A minibinder against a Burkholderia DUF2493 protein

The target was a DUF2493 domain-containing protein from Burkholderia, or possibly one domain of it.

Target sequence: MTTTIEFRRWNGRRKYVFCFWEDGELKIFKDAEVAGRWAERQGFKATFVDGEIKVIVCGGREYQDRERVFSVLDSIHAETPITVLIQGGARGADDMAFQWGLRSKGSGMELITVHAEWKKHGRRAGPIRNAQMLEENPHLVVAFPGGRGTADMVRQAKAAGVPVMEVE

Its site combined nonpolar side chains on strands, including W10, Y16, F18, I28 and I53, with polar groups such as R13, R14, E79 and H139.

The starting binder was a helical protein of 86 residues: SSEKYFEKALEILQELAKQMKKIEESAKRIGEFYLAKIVRAENNEEILKAIEEAIERGYERMKKIGLDPEAFKKFGDKLLKELRAQ

In silico complex, binder last:
């Protein structure tokens, strides 16, 4: 039985691809051809997909600075293209992040909204929703100014080892 | 020399990820995020900053979960010194 190795690639001037091999070892190859020949020597078929960069956005429901949200996300995206944008479905920062993502929908960006289930969980719905967002295994949390919900998201992200950019 | 610097940085990232294997999900997140930053970096200063940030994130995670953050930091600082010598 032939199994496969999934290699991920990044757009740019370099054609490097990577995978996680036995015991989580990060392996990096010059290009898809080199990676494919290596996979064949291991007895596997290589498959190639684009690398994912998943970003959570949070912030206050009263946060109104749309231009700041767009400017920060534009800057991150230009440096490291975001492929999955995740937010909690609230008004304010969450909605502005969603709107920013809609501008990028035609380029293949995935938009994930994780709603709090207030009827099911009551006042624990917010923290539970924040934990659910982290189950997506994001690479970065961008936190705009906000209240206790935003502070909880930041606390959980830090506890999970996810980098946090706290925007002023 | 720019390409040699870049290749050394990739080697460093692989070594950092290896040192973090007990916290496998964090190693994956750090590896993927900082690999993307390094591949897209426009100059050596951006590459160096990405490696410095990766070390800081690994240190903070090891401290949080009770591993040996000082040994990780010492290892990372040694690799940074090697990178700067390129």
């Amino acid at each position: 039985m032939t199994t496969t190795i999934e290699f991920r690639r990044w757009n740019g001037r370099r054609k490097y691809v990577f995978c996680f091999w036995e015991d989580g070892e990060l392996k990096i190859f010059k290009d898809a051809e080199v990676a494919g020949r290596w996979a064949e020597r291991q007895g596997f078929k290589a498959t190639f997909v684009d690398g994912e960069i998943k970003v959570i956005v949070c912030g206050g429901r009263e946060y109104q600075d749309r231009e700041r949200v767009f400017s920060v996300l534009d800057s991150i995206h230009a440096e490291t293209p975001i492929t999955v944008l995740i937010q909690g479905g609230a008004r304010g920062a969450d909605d502005m992040a969603f709107q920013w993502g809609l501008r990028s929908k035609g380029s293949g960006m995935e938009l994930i909204t994780v709603h709090a289930e207030w009827k099911k969980h009551g006042r624990r719905a917010g923290p539970i929703r924040n934990a659910q967002m982290l189950e997506e295994n994001p690479h970065l949390v961008v936190a705009f100014p906000g209240g206790r919900g935003t502070a909880d998201m930041v606390r959980q992200a830090k506890a999970a080892g996810v980098p946090v950019m706290e925007v002023e | 020399s720019s390409e040699k610097y870049f290749e050394k940085a990739l080697e460093i990232l692989q070594e950092l990820a290896k040192q973090m294997k007990k916290i496998e999900e964090s190693a994956k997140r750090i590896g993927e995020f900082y690999l993307a930053k390094i591949v897209r970096a426009e100059n050596n200063e951006e590459i160096l900053k990405a490696i410095e940030e990766a070390i800081e994130r690994g240190y903070e995670r090891m401290k949080k979960i009770g591993l040996d953050p000082e040994a990780f930091k010492k290892f990372g600082d040694k690799l940074l010194k090697e990178l700067r010598a390129q």

All structures were predicted by computer, and every outcome was calculated from the modelled interface rather than measured. Each mutant was made from, and compared with, the best design so far, called the reference.

The first mutant changed F to A at position 6, in helix 1, and R to N at position 40, in helix 2. Neither old residue had assignable contacts, since the starting design could not be placed reliably. The mutant was a better predicted binder and became the reference. A6 lay against target R14, while N40 touched target P81 and hydrogen-bonded to the backbone of A78. Shorter side chains may have eased the approach, but neither substitution could be credited alone.

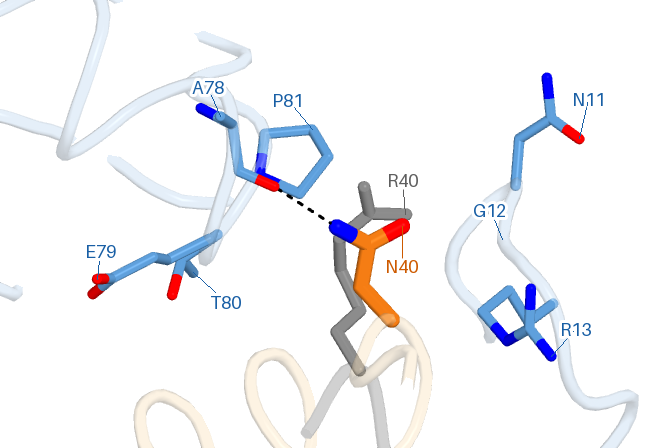
R to N at position 40 near target A78 and P81, with the old side chain gray, the new one orange and target residues blue. The close-ups each come from a single predicted structure, whose polar contacts are dashed; the text counts only contacts that most of the models share.

Within helix 2, A to S at position 36 was paired with K to W at position 37. A36 had nestled against target W10 and I53, and K37 had formed a salt bridge with target E79. Predicted binding was about the same, so the reference stayed. S36 kept both contacts and added a hydrogen bond to target T80, while W37 leaned on E79. The new bond may have offset the lost charge pair.

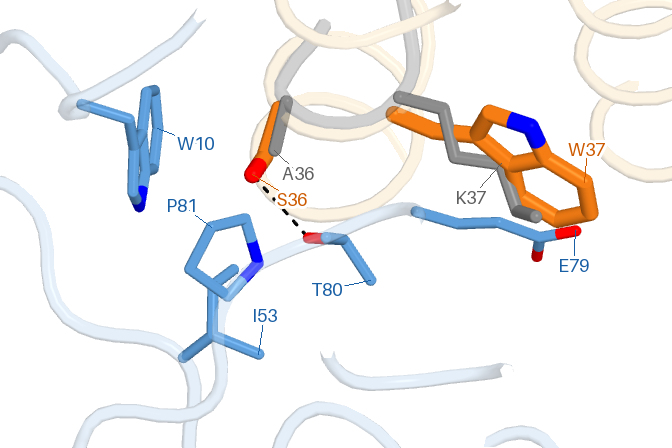
A to S at position 36 and K to W at position 37, with target W10, I53, E79 and T80.

L to K at position 35 came with E to A at position 42. L35 had packed against target W10, F18 and I28, and E42, in a loop, against target R13. The mutant was predicted to bind far worse. It had no dependable placement, plausibly because burying a charge among nonpolar side chains is costly.

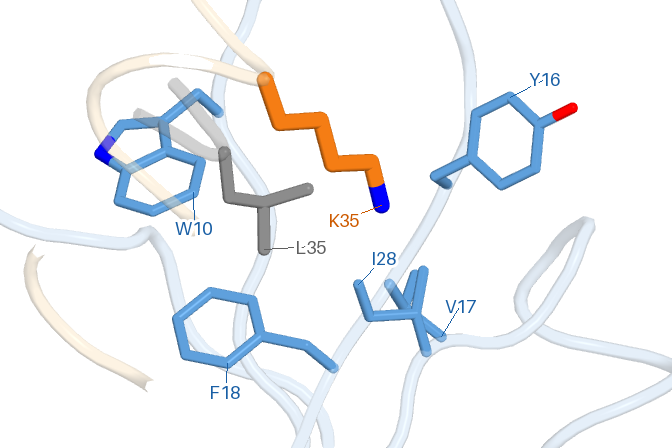
L to K at position 35, overlaid on the reference pose beside target W10, F18 and I28.

Another mutant combined E to M at position 3 with I to A at position 47, in helix 3. E3 had hydrogen-bonded to target Y16, whereas I47 had only grazed target R14. The pair was computed to be strongly unfavorable, and the binding geometry became uncertain. Loss of the hydrogen bond or of packing within the binder may have contributed, though such sparse contacts hardly explained so large an effect.

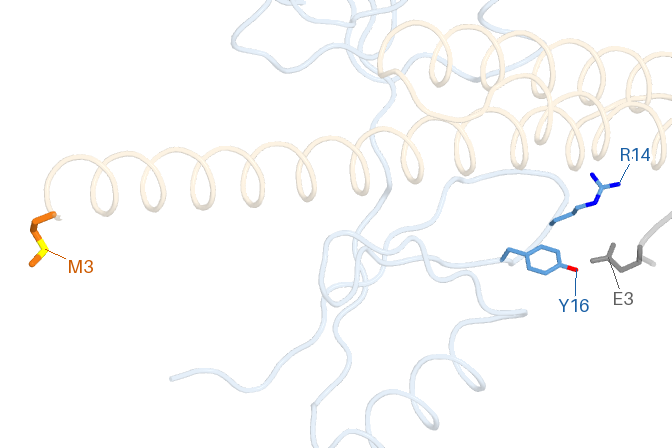
E to M at position 3, overlaid on the reference pose beside target R14 and Y16.

R to Q at position 29 accompanied F to L at position 33. On the target, R29 had touched N137 and H139, and F33 had touched I53, T80, H139 and L140. The substitutions were computed to be roughly neutral and were not kept. Q29 retained both partners, and L33 met target H139 and P163. Binder I30 also reached P163, and the backbone of binder V39 hydrogen-bonded to target R14, perhaps compensating for the missing ring.

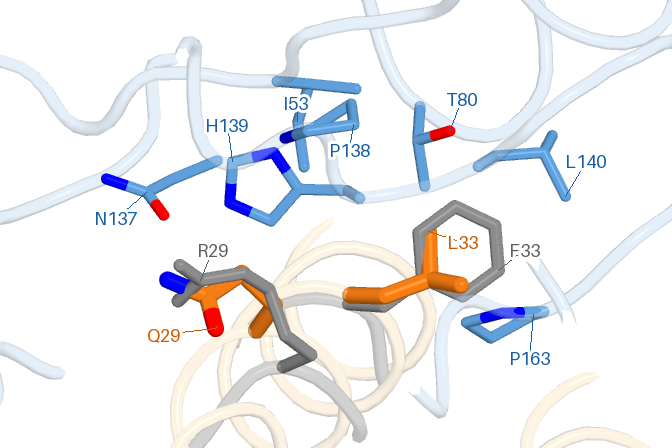
R to Q at position 29 and F to L at position 33, with target N137, H139 and P163.

Next came E to A at position 32 and I to L at position 38. E32 had lain against target W10, F18, F20 and H139, hydrogen-bonding to the histidine, while the I38 backbone had bonded to target R14. This mutant was expected to be a weaker binder and could not be positioned with confidence. Leucine keeps the same backbone groups, so the loss of glutamate's reach and hydrogen bond seemed the likelier cause.

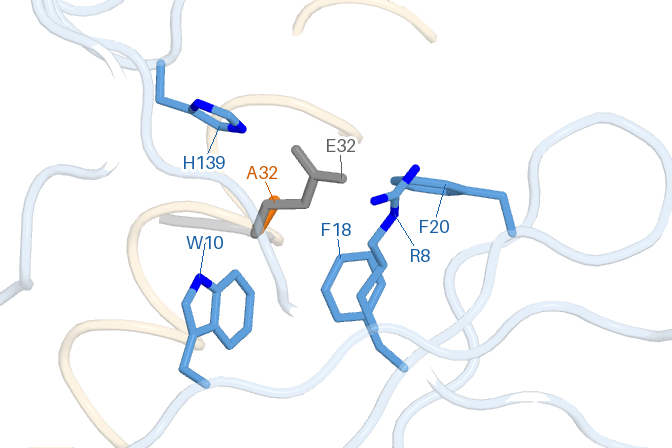
E to A at position 32, with target W10, F18, F20 and H139.

E to M at position 32 and K to D at position 37 replaced the hydrogen-bond partner of target H139 and the salt-bridge partner of target E79. The result was a much poorer predicted binder, with no trustworthy pose. Methionine is a poor substitute for a carboxylate as a hydrogen-bond acceptor, and aspartate probably repelled E79.

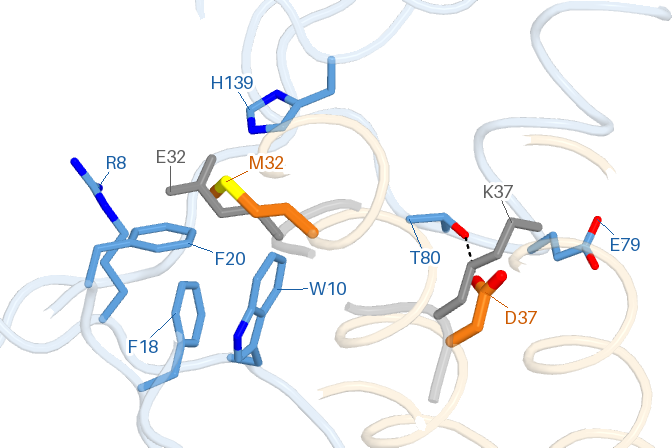
E to M at position 32 and K to D at position 37, with target F18, E79 and H139.

L to R at position 35 was joined by R to K at position 61, in helix 3. L35 had covered the nonpolar patch around target F18, and R61 had rested on target G161. Predicted binding was far worse, and no reliable complex emerged. As position 61 kept its charge, suspicion fell mainly on the new charge at 35.

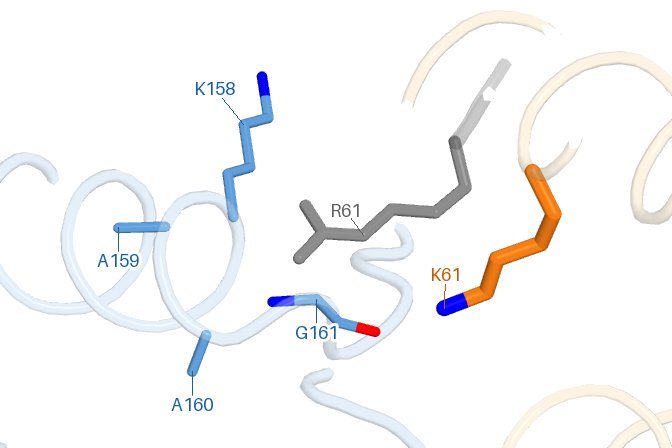
R to K at position 61, overlaid on the reference pose beside target A159 and G161.

E to I at position 32 and R to L at position 61 altered residues that had contacted the target's aromatic cluster and G161, respectively. The combination was computed to be unfavorable, leaving the binder's placement in doubt. Branched isoleucine cannot hydrogen-bond through its side chain to target H139, which suggested that nonpolar bulk was not enough here.

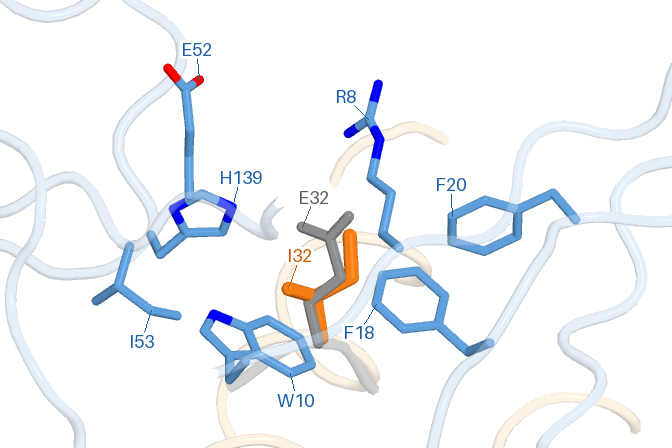
E to I at position 32, with target W10, F18, F20 and H139.

A to F at position 6 restored the starting residue, alongside S to P at position 26, in helix 2. A6 had touched target R14, and S26 had just brushed target G161. The mutant was expected to be a much stronger binder and became the reference. F6 covered target R14 and Y16, and P26 settled against G161. Binder V39 shifted its packing from target R14 to W10 and Y16, while binder S2 lost a hydrogen bond to R14. The broader ring and rigid proline may both have helped, but their effects were not separated.

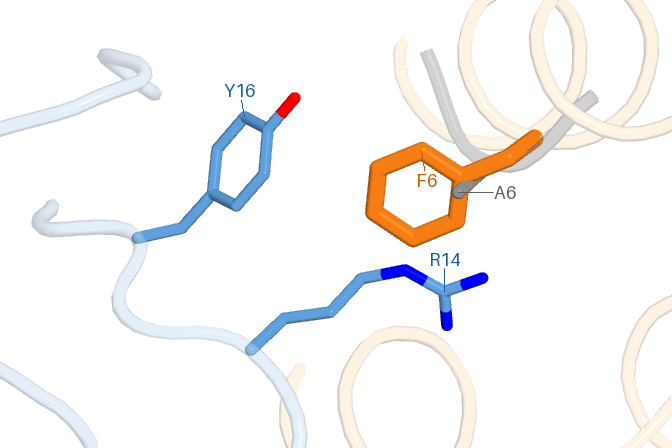
A to F at position 6, with target R14 and Y16.

On this background, A to T at position 36 was combined with V to Q at position 39. A36 had contacted target W10 and I53; V39 had contacted target W10 and Y16 and bonded backbone to backbone with R14. The mutant was predicted to bind much worse. T36 met target I53 and T80, and Q39 hydrogen-bonded to R14 and the Y16 backbone, but both left W10. Binder Q14 and A41 also lost hydrogen bonds. New polar contacts, including a salt bridge from binder E3 to R14, apparently could not repay these losses.

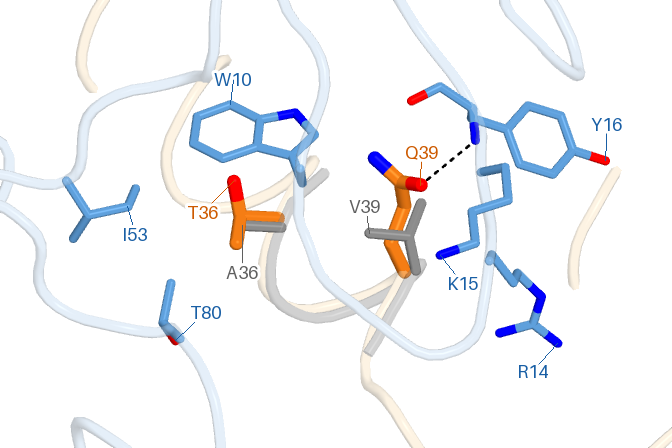
A to T at position 36 and V to Q at position 39, with target W10, Y16 and I53.

A to F at position 36 and K to F at position 37 changed residues that had faced target W10 and I53, and E79 and T80, respectively. This was computed to be highly unfavorable. F36 touched W10 and T80, and F37 touched target P163, with the salt bridge gone. Binder E32 lost its bond to target H139, and binder F33 left I53 and T80, as though the added bulk had displaced the helix.

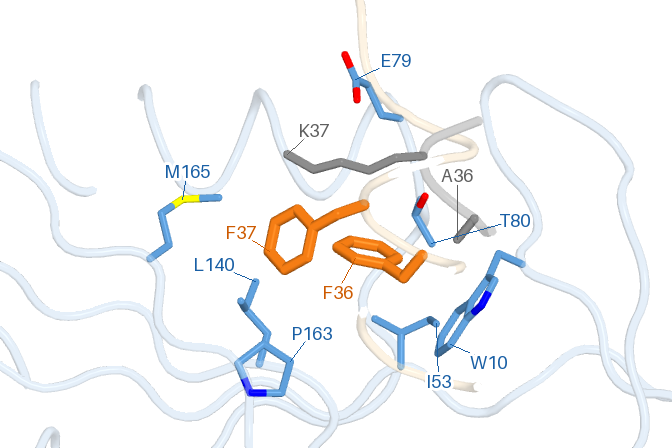
A to F at position 36 and K to F at position 37, with target W10, T80 and P163.

L to M at position 13 came with R to Y at position 29. L13 had packed against target L26, and R29 had hydrogen-bonded to the backbone of target A160. The mutant was a poorer predicted binder. M13 scarcely reached L26, and Y29 lay on target N137 and H139. Although binder K64 gained contact with target A159, binder Q14 and V39 lost bonds to the target backbone, suggesting a looser fit.

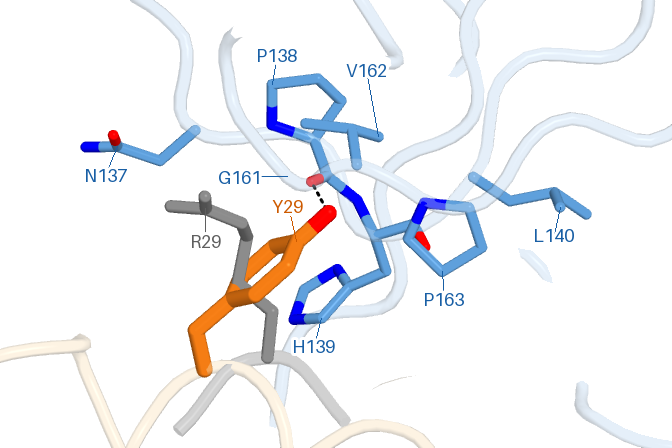
R to Y at position 29, with target N137, H139 and P163.

P to I at position 26 and V to L at position 39 replaced residues that had rested on target G161 and on target W10 and Y16, respectively. A far weaker binder was expected. I26 touched target A160 and G161, and binder N40 gained target P81. L39 kept both aromatic partners but lost the backbone bond with target R14, and binder E42 stopped packing against target R13. The longer leucine may have held the backbones apart.

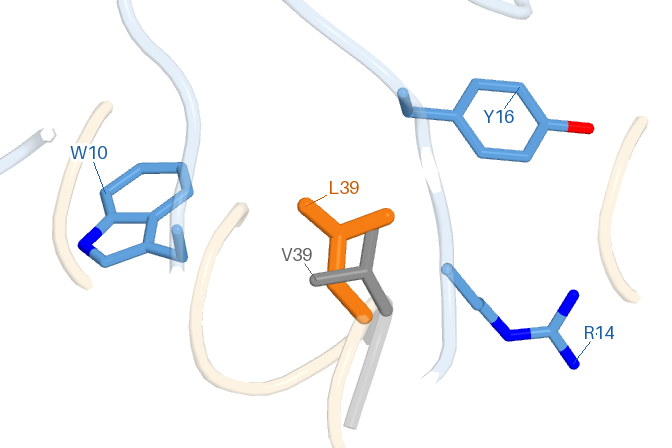
V to L at position 39, with target W10, R14 and Y16.

L to R at position 35 was then paired with E to D at position 42. L35 had touched target F18 and I28, and E42 had formed a salt bridge with target R13. The mutant was a far poorer predicted binder and lacked a credible pose. Shortening the acid may have mattered, but every mutant with a positive charge at 35 had fared similarly.

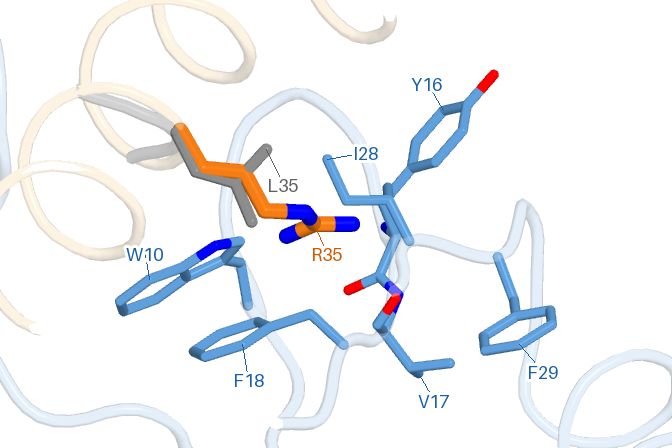
L to R at position 35, overlaid on the reference pose beside target F18 and I28.

F to L at position 33 returned, now with P to A at position 69, in helix 4. F33 had contacted target I53, T80, H139 and L140, while P69 had no consistent partner on the target. The mutant was predicted to bind better and became the reference. L33 touched only H139 and A69 made no lasting contact, so contacts did not explain the gain. Since L33 had earlier appeared in a neutral pair, an effect of alanine on the binder's fold was possible but unproven.

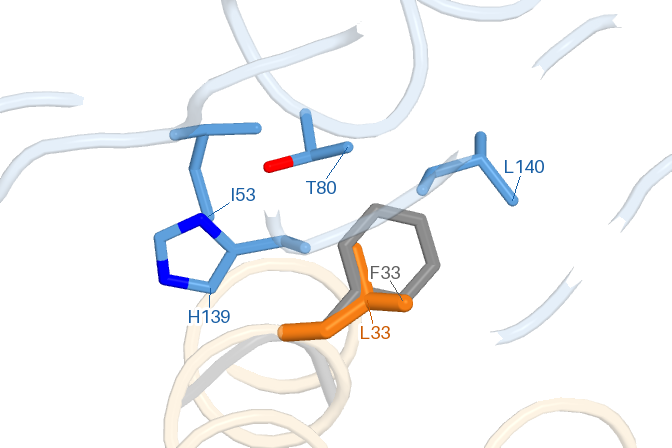
F to L at position 33, with target I53, T80, H139 and L140.

This design was the best overall, a far better predicted binder than the start, with a confidently modelled interface. It differed from the start by carrying P26, L33, N40 and A69.

Final sequence: SSEKYFEKALEILQELAKQMKKIEEPAKRIGELYLAKIVNAENNEEILKAIEEAIERGYERMKKIGLDAEAFKKFGDKLLKELRAQ

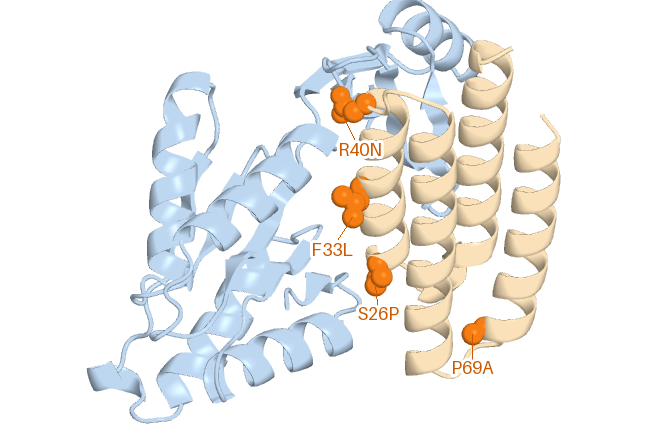
The final complex, with the target pale blue, the binder pale orange and side chains that differ from the start as orange spheres.

The predictions favored an interface carried by binder helix 2: leucine at 35 against target F18 and I28, a small residue at 36 against W10 and I53, and valine at 39 against W10 and Y16, its backbone bonded to R14. Around these, they favored glutamate at 32 for target H139 and retained lysine at 37 for E79, though tryptophan there was tolerated alongside serine at 36. Proline at 26 and asparagine at 40 belonged to favorable pairs, and position 33 accepted leucine or phenylalanine. Helix 1 added nonpolar cover, with F6 on target Y16 and L13 on target L26. As far as paired substitutions could show, the things to avoid were positive charge at 35, nonpolar residues at 32, an acid at 37, anything larger than serine at 36, and longer side chains at 39.